Biochemist: What surface does this minibinder cover on its target, a putative bacterial pterin-4-alpha-carbinolamine dehydratase?

Target: MKLEEQTCSTNIGATPLSGRQVDGLLAQVTGWFLSGREIRREFRLKDFRQAMELVNAVASLADEQGHHPDVHISYNRVTLVLTTHAIEGLSMNDFILAARINLLPNIVMTGKAA

Starting binder: MKKLYIPFKAPKEYYKKLLEEFLEFLRENLPEKIKVEEPPDIEKLSAEEIKEYIYELANKFYPRGIPIEIILRD

Predicted starting complex, target first:
């Protein structure tokens, strides 16, 4: 089952995904990179309006999934940061949400890595 | 760089206090010639409208004075 077809769940394991699991999942979410206990994706939009349109789309998806990234906004630059604080590391929810985010029309049209 | 931590969801009073603190920060850290306007009637704004006002303030002053980063998080 593709990551983007899965749904974030409150039923996650007590321990973070292993480095081997992370490597395999990271290969499935283009543009996301590992940084410590987080995965990140950076965007540079045309202007602030385009940045906020992306942020709002991500927020709506995160609400639907019950899992939220940290969203860093500096004018036209947006960084999405996914981690699972309860286990101090990465869970399947982080990768499910990353995959779903990658399919947003805003990102498909403008999906530039920073 | 000023970082504003904004929760995805919080009571309206949280966002009112955050806006008040951000306005104070802007007045202390921008040149005196730069005017910082308060919202005309904050009591009538929704929580989302107050958040949008904070975003617009950050956008307005990002290129003119102090780099501002908004961090939206749980």
């Amino acid at each position: 089952m593709k990551l983007e077809e899965q749904t974030c769940s409150t039923n996650i394991g007590a321990t973070p995904l292993s480095g081997r699991q992370v490597d395999g999942l990271l290969a499935q979410v283009t543009g996301w990179f590992l940084s410590g206990r987080e995965i990140r994706r950076e965007f540079r939009l045309k202007d602030f309006r385009q940045a906020m349109e992306l942020v709002n789309a991500v927020a709506s998806l995160a609400d639907e999934q019950g899992h939220h990234p940290d969203v860093h906004i500096s004018y036209n630059r947006v960084t999405l940061v996914l981690t699972t604080h309860a286990i101090e590391g990465l869970s399947m929810n982080d990768f499910i949400l990353a995959a779903r985010i990658n399919l947003l029309p805003n990102i498909v049209m403008t999906g530039k890595a920073a | 760089m000023k970082k504003l931590y904004i929760p995805f969801k919080a009571p309206k009073e949280y966002y009112k206090k955050l806006l008040e603190e951000f306005l104070e920060f802007l007045r202390e850290n921008l040149p005196e010639k730069i005017k910082v306007e308060e919202p005309p009637d904050i009591e009538k704004l929704s929580a989302e409208e107050i958040k949008e006002y904070i975003y617009e303030l950050a956008n307005k002053f990002y290129p003119r004075g102090i780099p501002i980063e908004i961090i939206l998080r749980d």

Structural biologist: An exposed strand edge, its flanking loops and a hydrophobic helix face. The binder's second strand pairs with that edge. All structures and outcomes here are computed, not measured. Each mutant is compared with the reference, the best design so far.

Biochemist: Binder E69 hydrogen-bonds to target H72. What does E69P do?

Structural biologist: It ranks far worse, with no reliable placement on the target. Proline removes the bonding side chain and probably distorts the strand.

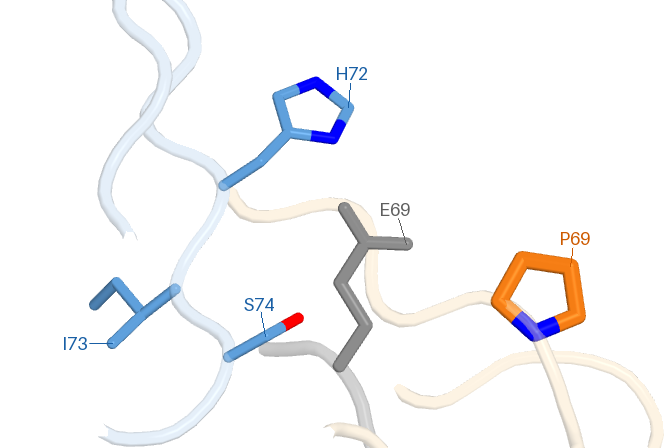
E69P overlaid on the reference near target H72, I73 and S74, with the old side chain gray, the new orange and the target blue. Throughout, dashed lines are the polar contacts of just the one model drawn; some don't hold up in repeat predictions, and the text doesn't count them.

Biochemist: And L72F? That leucine's backbone pairs with target V71.

Structural biologist: It is predicted to weaken binding greatly, and the binder's position becomes uncertain. The ring may be too bulky beside the paired strands.

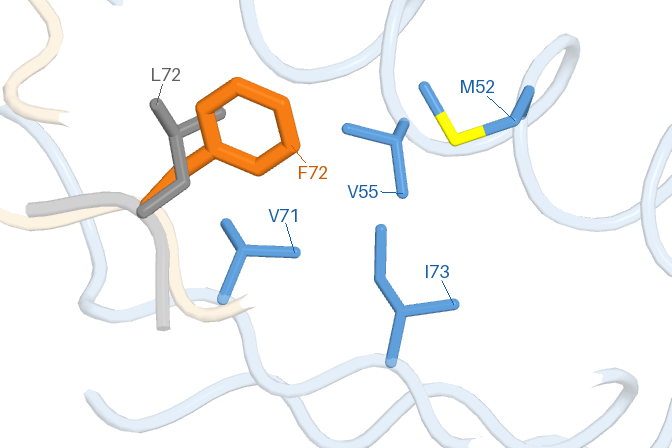
L72F with target M52, V55, V71 and I73.

Biochemist: Take I68T+I70Y+I71Y+D74S. I68 grazes target I73 and S74, I70 pairs with and rests against target I73, I71 contacts target H72, and D74 hydrogen-bonds to target H68.

Structural biologist: This mutant ranks far worse, and no convincing complex emerges. Much of the pairing strand changes together, so no single swap can be blamed.

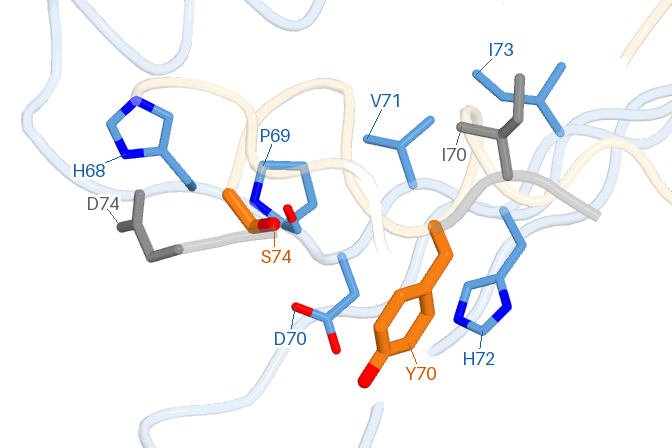
I70Y+D74S overlaid near target H68 through I73.

Biochemist: What about just I70V, opposite target I73?

Structural biologist: The modelled interaction gets much weaker, leaving no trustworthy contacts. Valine suits strands, but with one carbon fewer it may reach the target poorly.

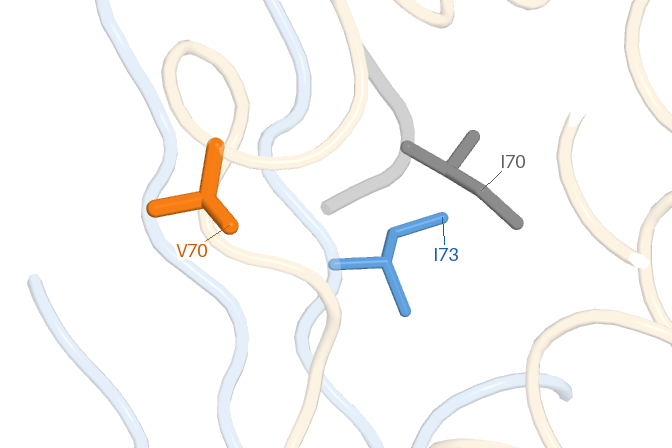
I70V overlaid beside target I73.

Biochemist: Y55F+I70G+R73Q+D74N? Besides the contacts of I70 and D74, Y55 leans on target M52 and R73 on target D70.

Structural biologist: It is predicted to destabilize the complex severely, and the arrangement is unresolved. Glycine plausibly strips packing and loosens the strand, though it isn't tested alone.

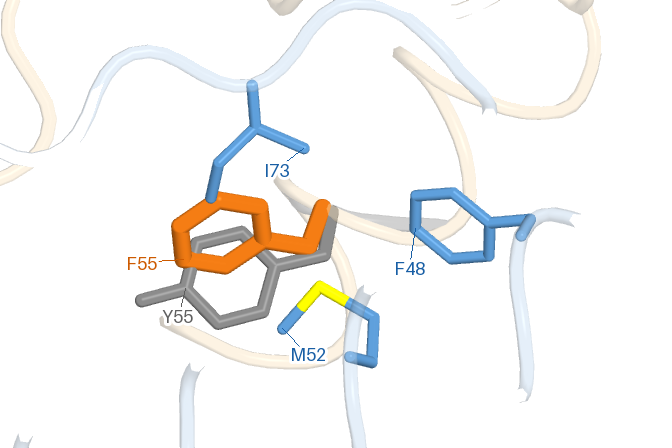
Y55F overlaid near target F48, M52 and I73.

Biochemist: How about I54F+N59D+F61R+D74S? In the binder's second helix, N59 touches target F48, while I54 and F61 lack steady target contacts.

Structural biologist: It ranks far worse, without a dependable binding mode. Aspartate may sit badly against that hydrophobic ring, or the other helix swaps may disturb the fold.

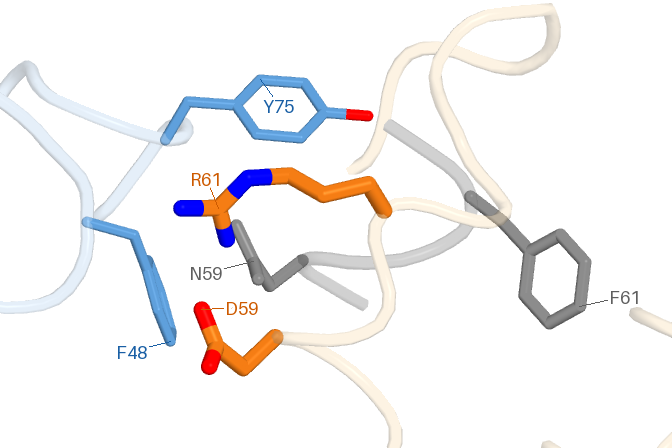
N59D+F61R with target F48 and Y75.

Biochemist: N59M+Y62L+I70D+R73N also involves Y62, which lies against target Y75.

Structural biologist: That set is predicted to impair binding heavily, and the binder has no clear seat. A charge facing hydrophobic target I73 is one suspect among several.

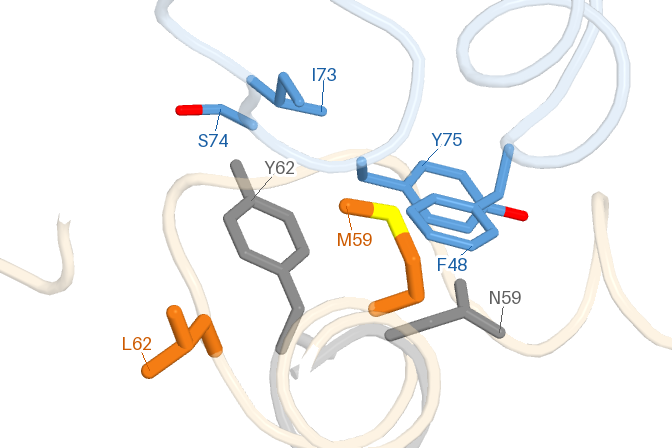
N59M+Y62L overlaid near target F48, I73, S74 and Y75.

Biochemist: F8 reaches from a binder loop to target A59, H68 and P69. What happens with F8S?

Structural biologist: The mutant ranks far worse and cannot be placed reliably. Small, polar serine presumably leaves bare the patch the ring covers.

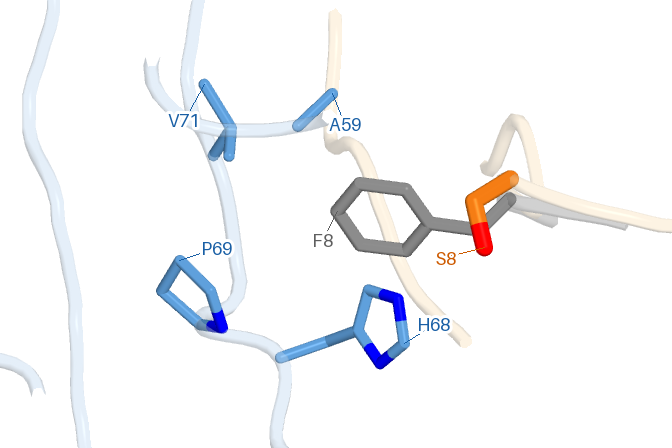
F8S overlaid near target A59, H68, P69 and V71.

Biochemist: And I70L, against target I73?

Structural biologist: It is predicted to weaken binding sharply, with the docking left in doubt. Leucine is equally large but branches differently, so shape seems to matter in these surroundings.

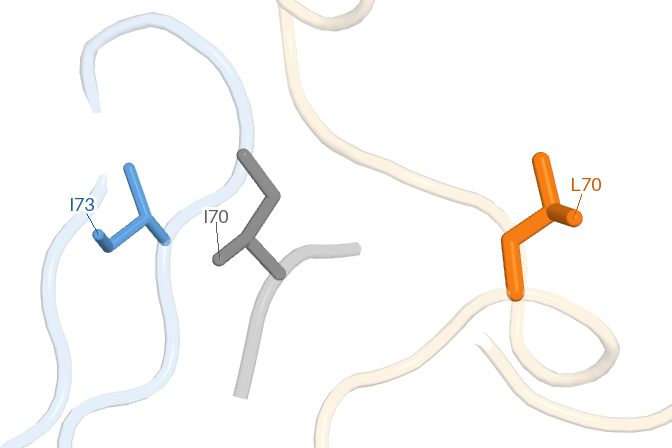
I70L overlaid beside target I73.

Biochemist: F8S+E56D+E69I+D74N? E56 brushes target F48, and E69 and D74 bond to the target's histidines.

Structural biologist: The modelled interaction gets far weaker and loses any definite geometry. F8S alone is similarly damaging, so the others' effects are hidden.

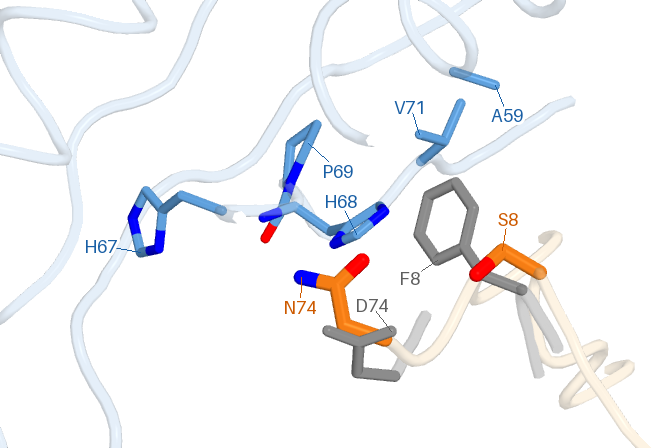
F8S+D74N overlaid near target A59, H67, H68, P69 and V71.

Biochemist: What of D74Y? That terminal aspartate both touches and hydrogen-bonds to target H68.

Structural biologist: It ranks worse. Tyrosine still rests on the histidine but makes no hydrogen bond. The lost bond, the added bulk or both could be responsible.

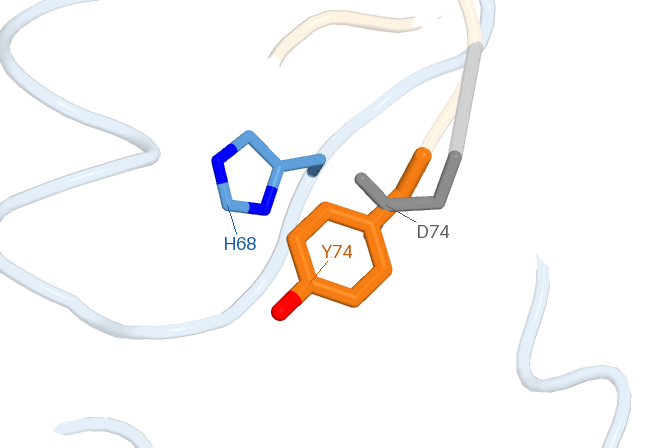
D74Y with target H68.

Biochemist: Consider F8W+P11D+Y62F+L72F. P11 has no steady partner; the others meet target A59, Y75 and V71, respectively.

Structural biologist: It is predicted to destabilize the complex greatly, and no credible interface remains. L72F could account for that by itself, so we learn little about the rest.

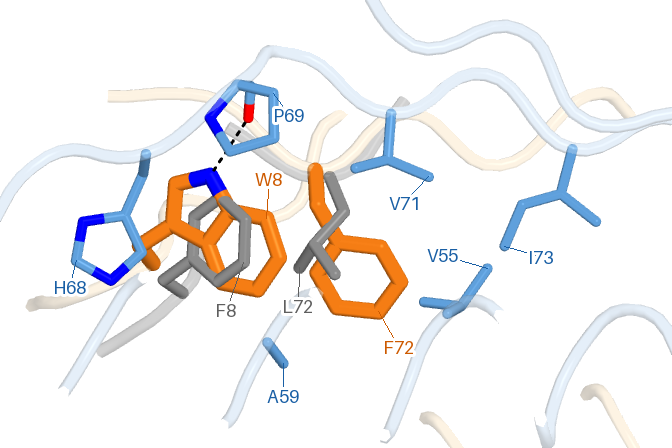
F8W+L72F with target V55, A59, H68, P69, V71 and I73.

Biochemist: What does N59G do, where asparagine meets target F48?

Structural biologist: It ranks far better and becomes the reference. Glycine only grazes target F48, but binder A58 and Y62 now pack against that ring, and Y62 hydrogen-bonds to the backbone of target I73. Glycine usually costs helix stability, yet removing the side chain here probably lets the helix settle closer.

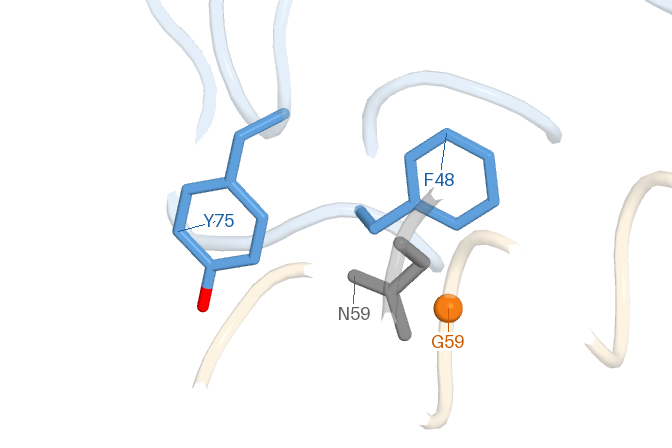
N59G with target F48 and Y75.

Biochemist: And I70L on this background? I70 now touches target F48 as well as I73.

Structural biologist: It is predicted to improve binding and is carried forward. Leucine keeps both contacts and the backbone pairing, so those don't explain the gain. Since the same swap ranks far worse without N59G, the rearranged packing around target F48 may accommodate leucine's shape.

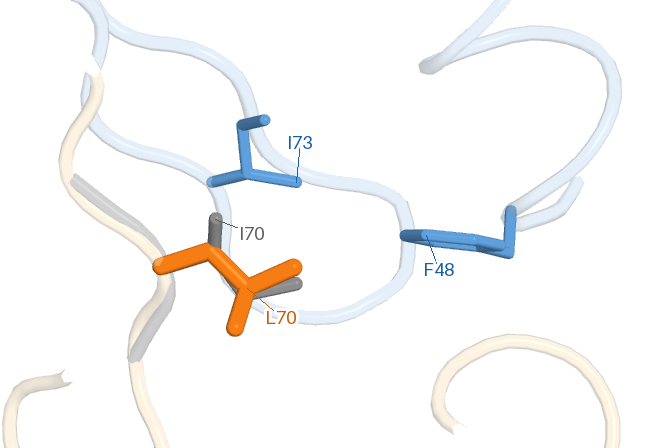
I70L with target F48 and I73.

Biochemist: F8W+K60E+I68T+D74S? F8 covers target A59 and H68, K60 has no steady contact, I68 skims target I73 and S74, and D74 still bonds to target H68.

Structural biologist: The modelled interaction gets stronger, making this the reference. W8 keeps those contacts, adds target V71 and hydrogen-bonds to the backbone of target P69. E60 makes no steady contact, T68 and binder S74 only brush the target, and the bond to target H68 goes. Binder P63 gains target Y75, while Y62 and L70 leave target F48. Tryptophan's larger ring and NH donor are a plausible cause, but no mutant isolates them.

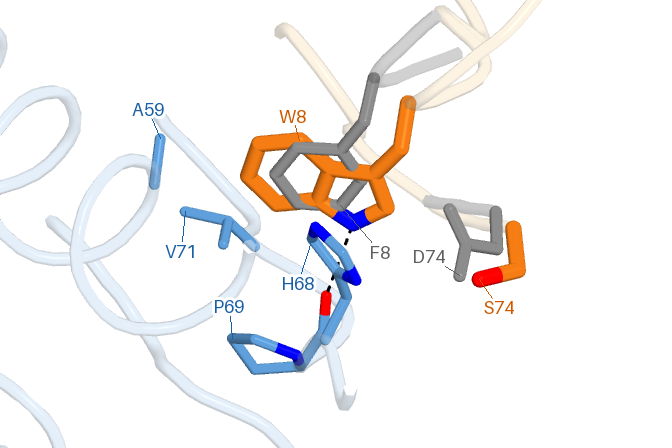
F8W+D74S with target A59, H68, P69 and V71.

Biochemist: How does L72K fare? L72 pairs with target V71 and now nestles against target V71 and I73.

Structural biologist: It is predicted to impair binding severely, and the binder's placement turns unreliable. Burying a charge among those hydrophobic side chains is probably costly.

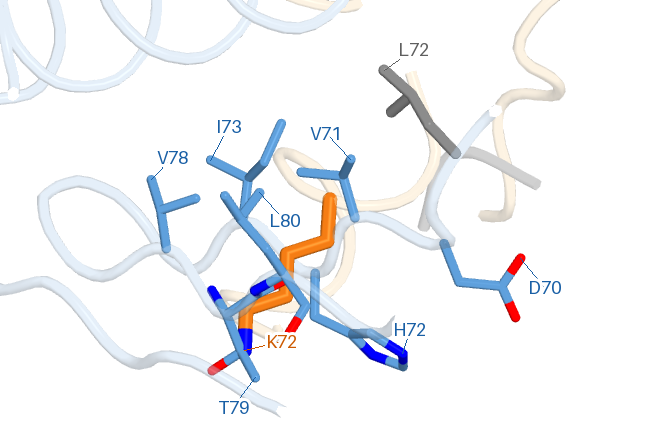
L72K overlaid near target D70 through I73 and V78 through L80.

Biochemist: And Y55F+I71L+L72A+R73Q? These positions contact target M52, H72, V71 and D70, respectively.

Structural biologist: It ranks far worse, with no interface firm enough to interpret. Alanine may underfill the space L72 occupies, though the other swaps could contribute.

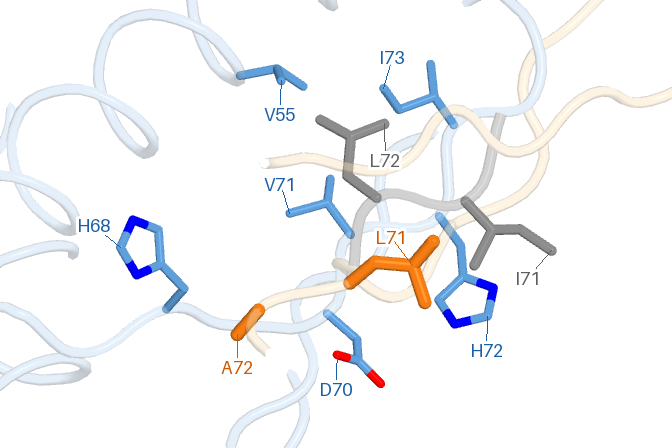
L72A+I71L overlaid near target V55, H68 and D70 through I73.

Biochemist: Which design is best overall?

Structural biologist: The one carrying F8W+N59G+K60E+I68T+I70L+D74S. It ranks far better than the start, with a confidently predicted interface.

Its sequence: MKKLYIPWKAPKEYYKKLLEEFLEFLRENLPEKIKVEEPPDIEKLSAEEIKEYIYELAGEFYPRGIPTELILRS

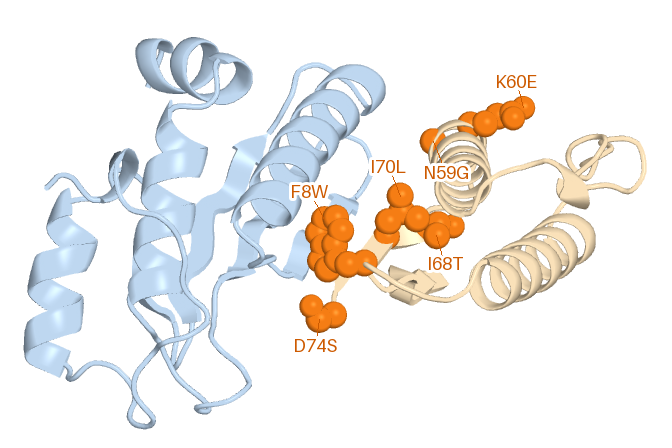
The final complex, target pale blue and binder pale orange, with side chains differing from the start as orange spheres.

Biochemist: So what does this target want from a binder?

Structural biologist: The predictions favor a strand whose positions 70 and 72 pair with target I73 and V71 and carry medium-sized aliphatic side chains: leucine at 72, and at 70 isoleucine or, once G59 is present, leucine. They favor a large aromatic at 8, over target A59 and H68, and glycine at 59, leaving room for target F48. The best design also keeps E69 and I71 on target H72, R73 on target D70, Y55 on target M52 and Y62 on target Y75, though their individual requirements are less certain.

The predictions argue against proline at 69, valine at 70, phenylalanine or lysine at 72, serine at 8 and tyrosine at 74. A swap that ranks poorly can still deserve another look once the nearby packing changes.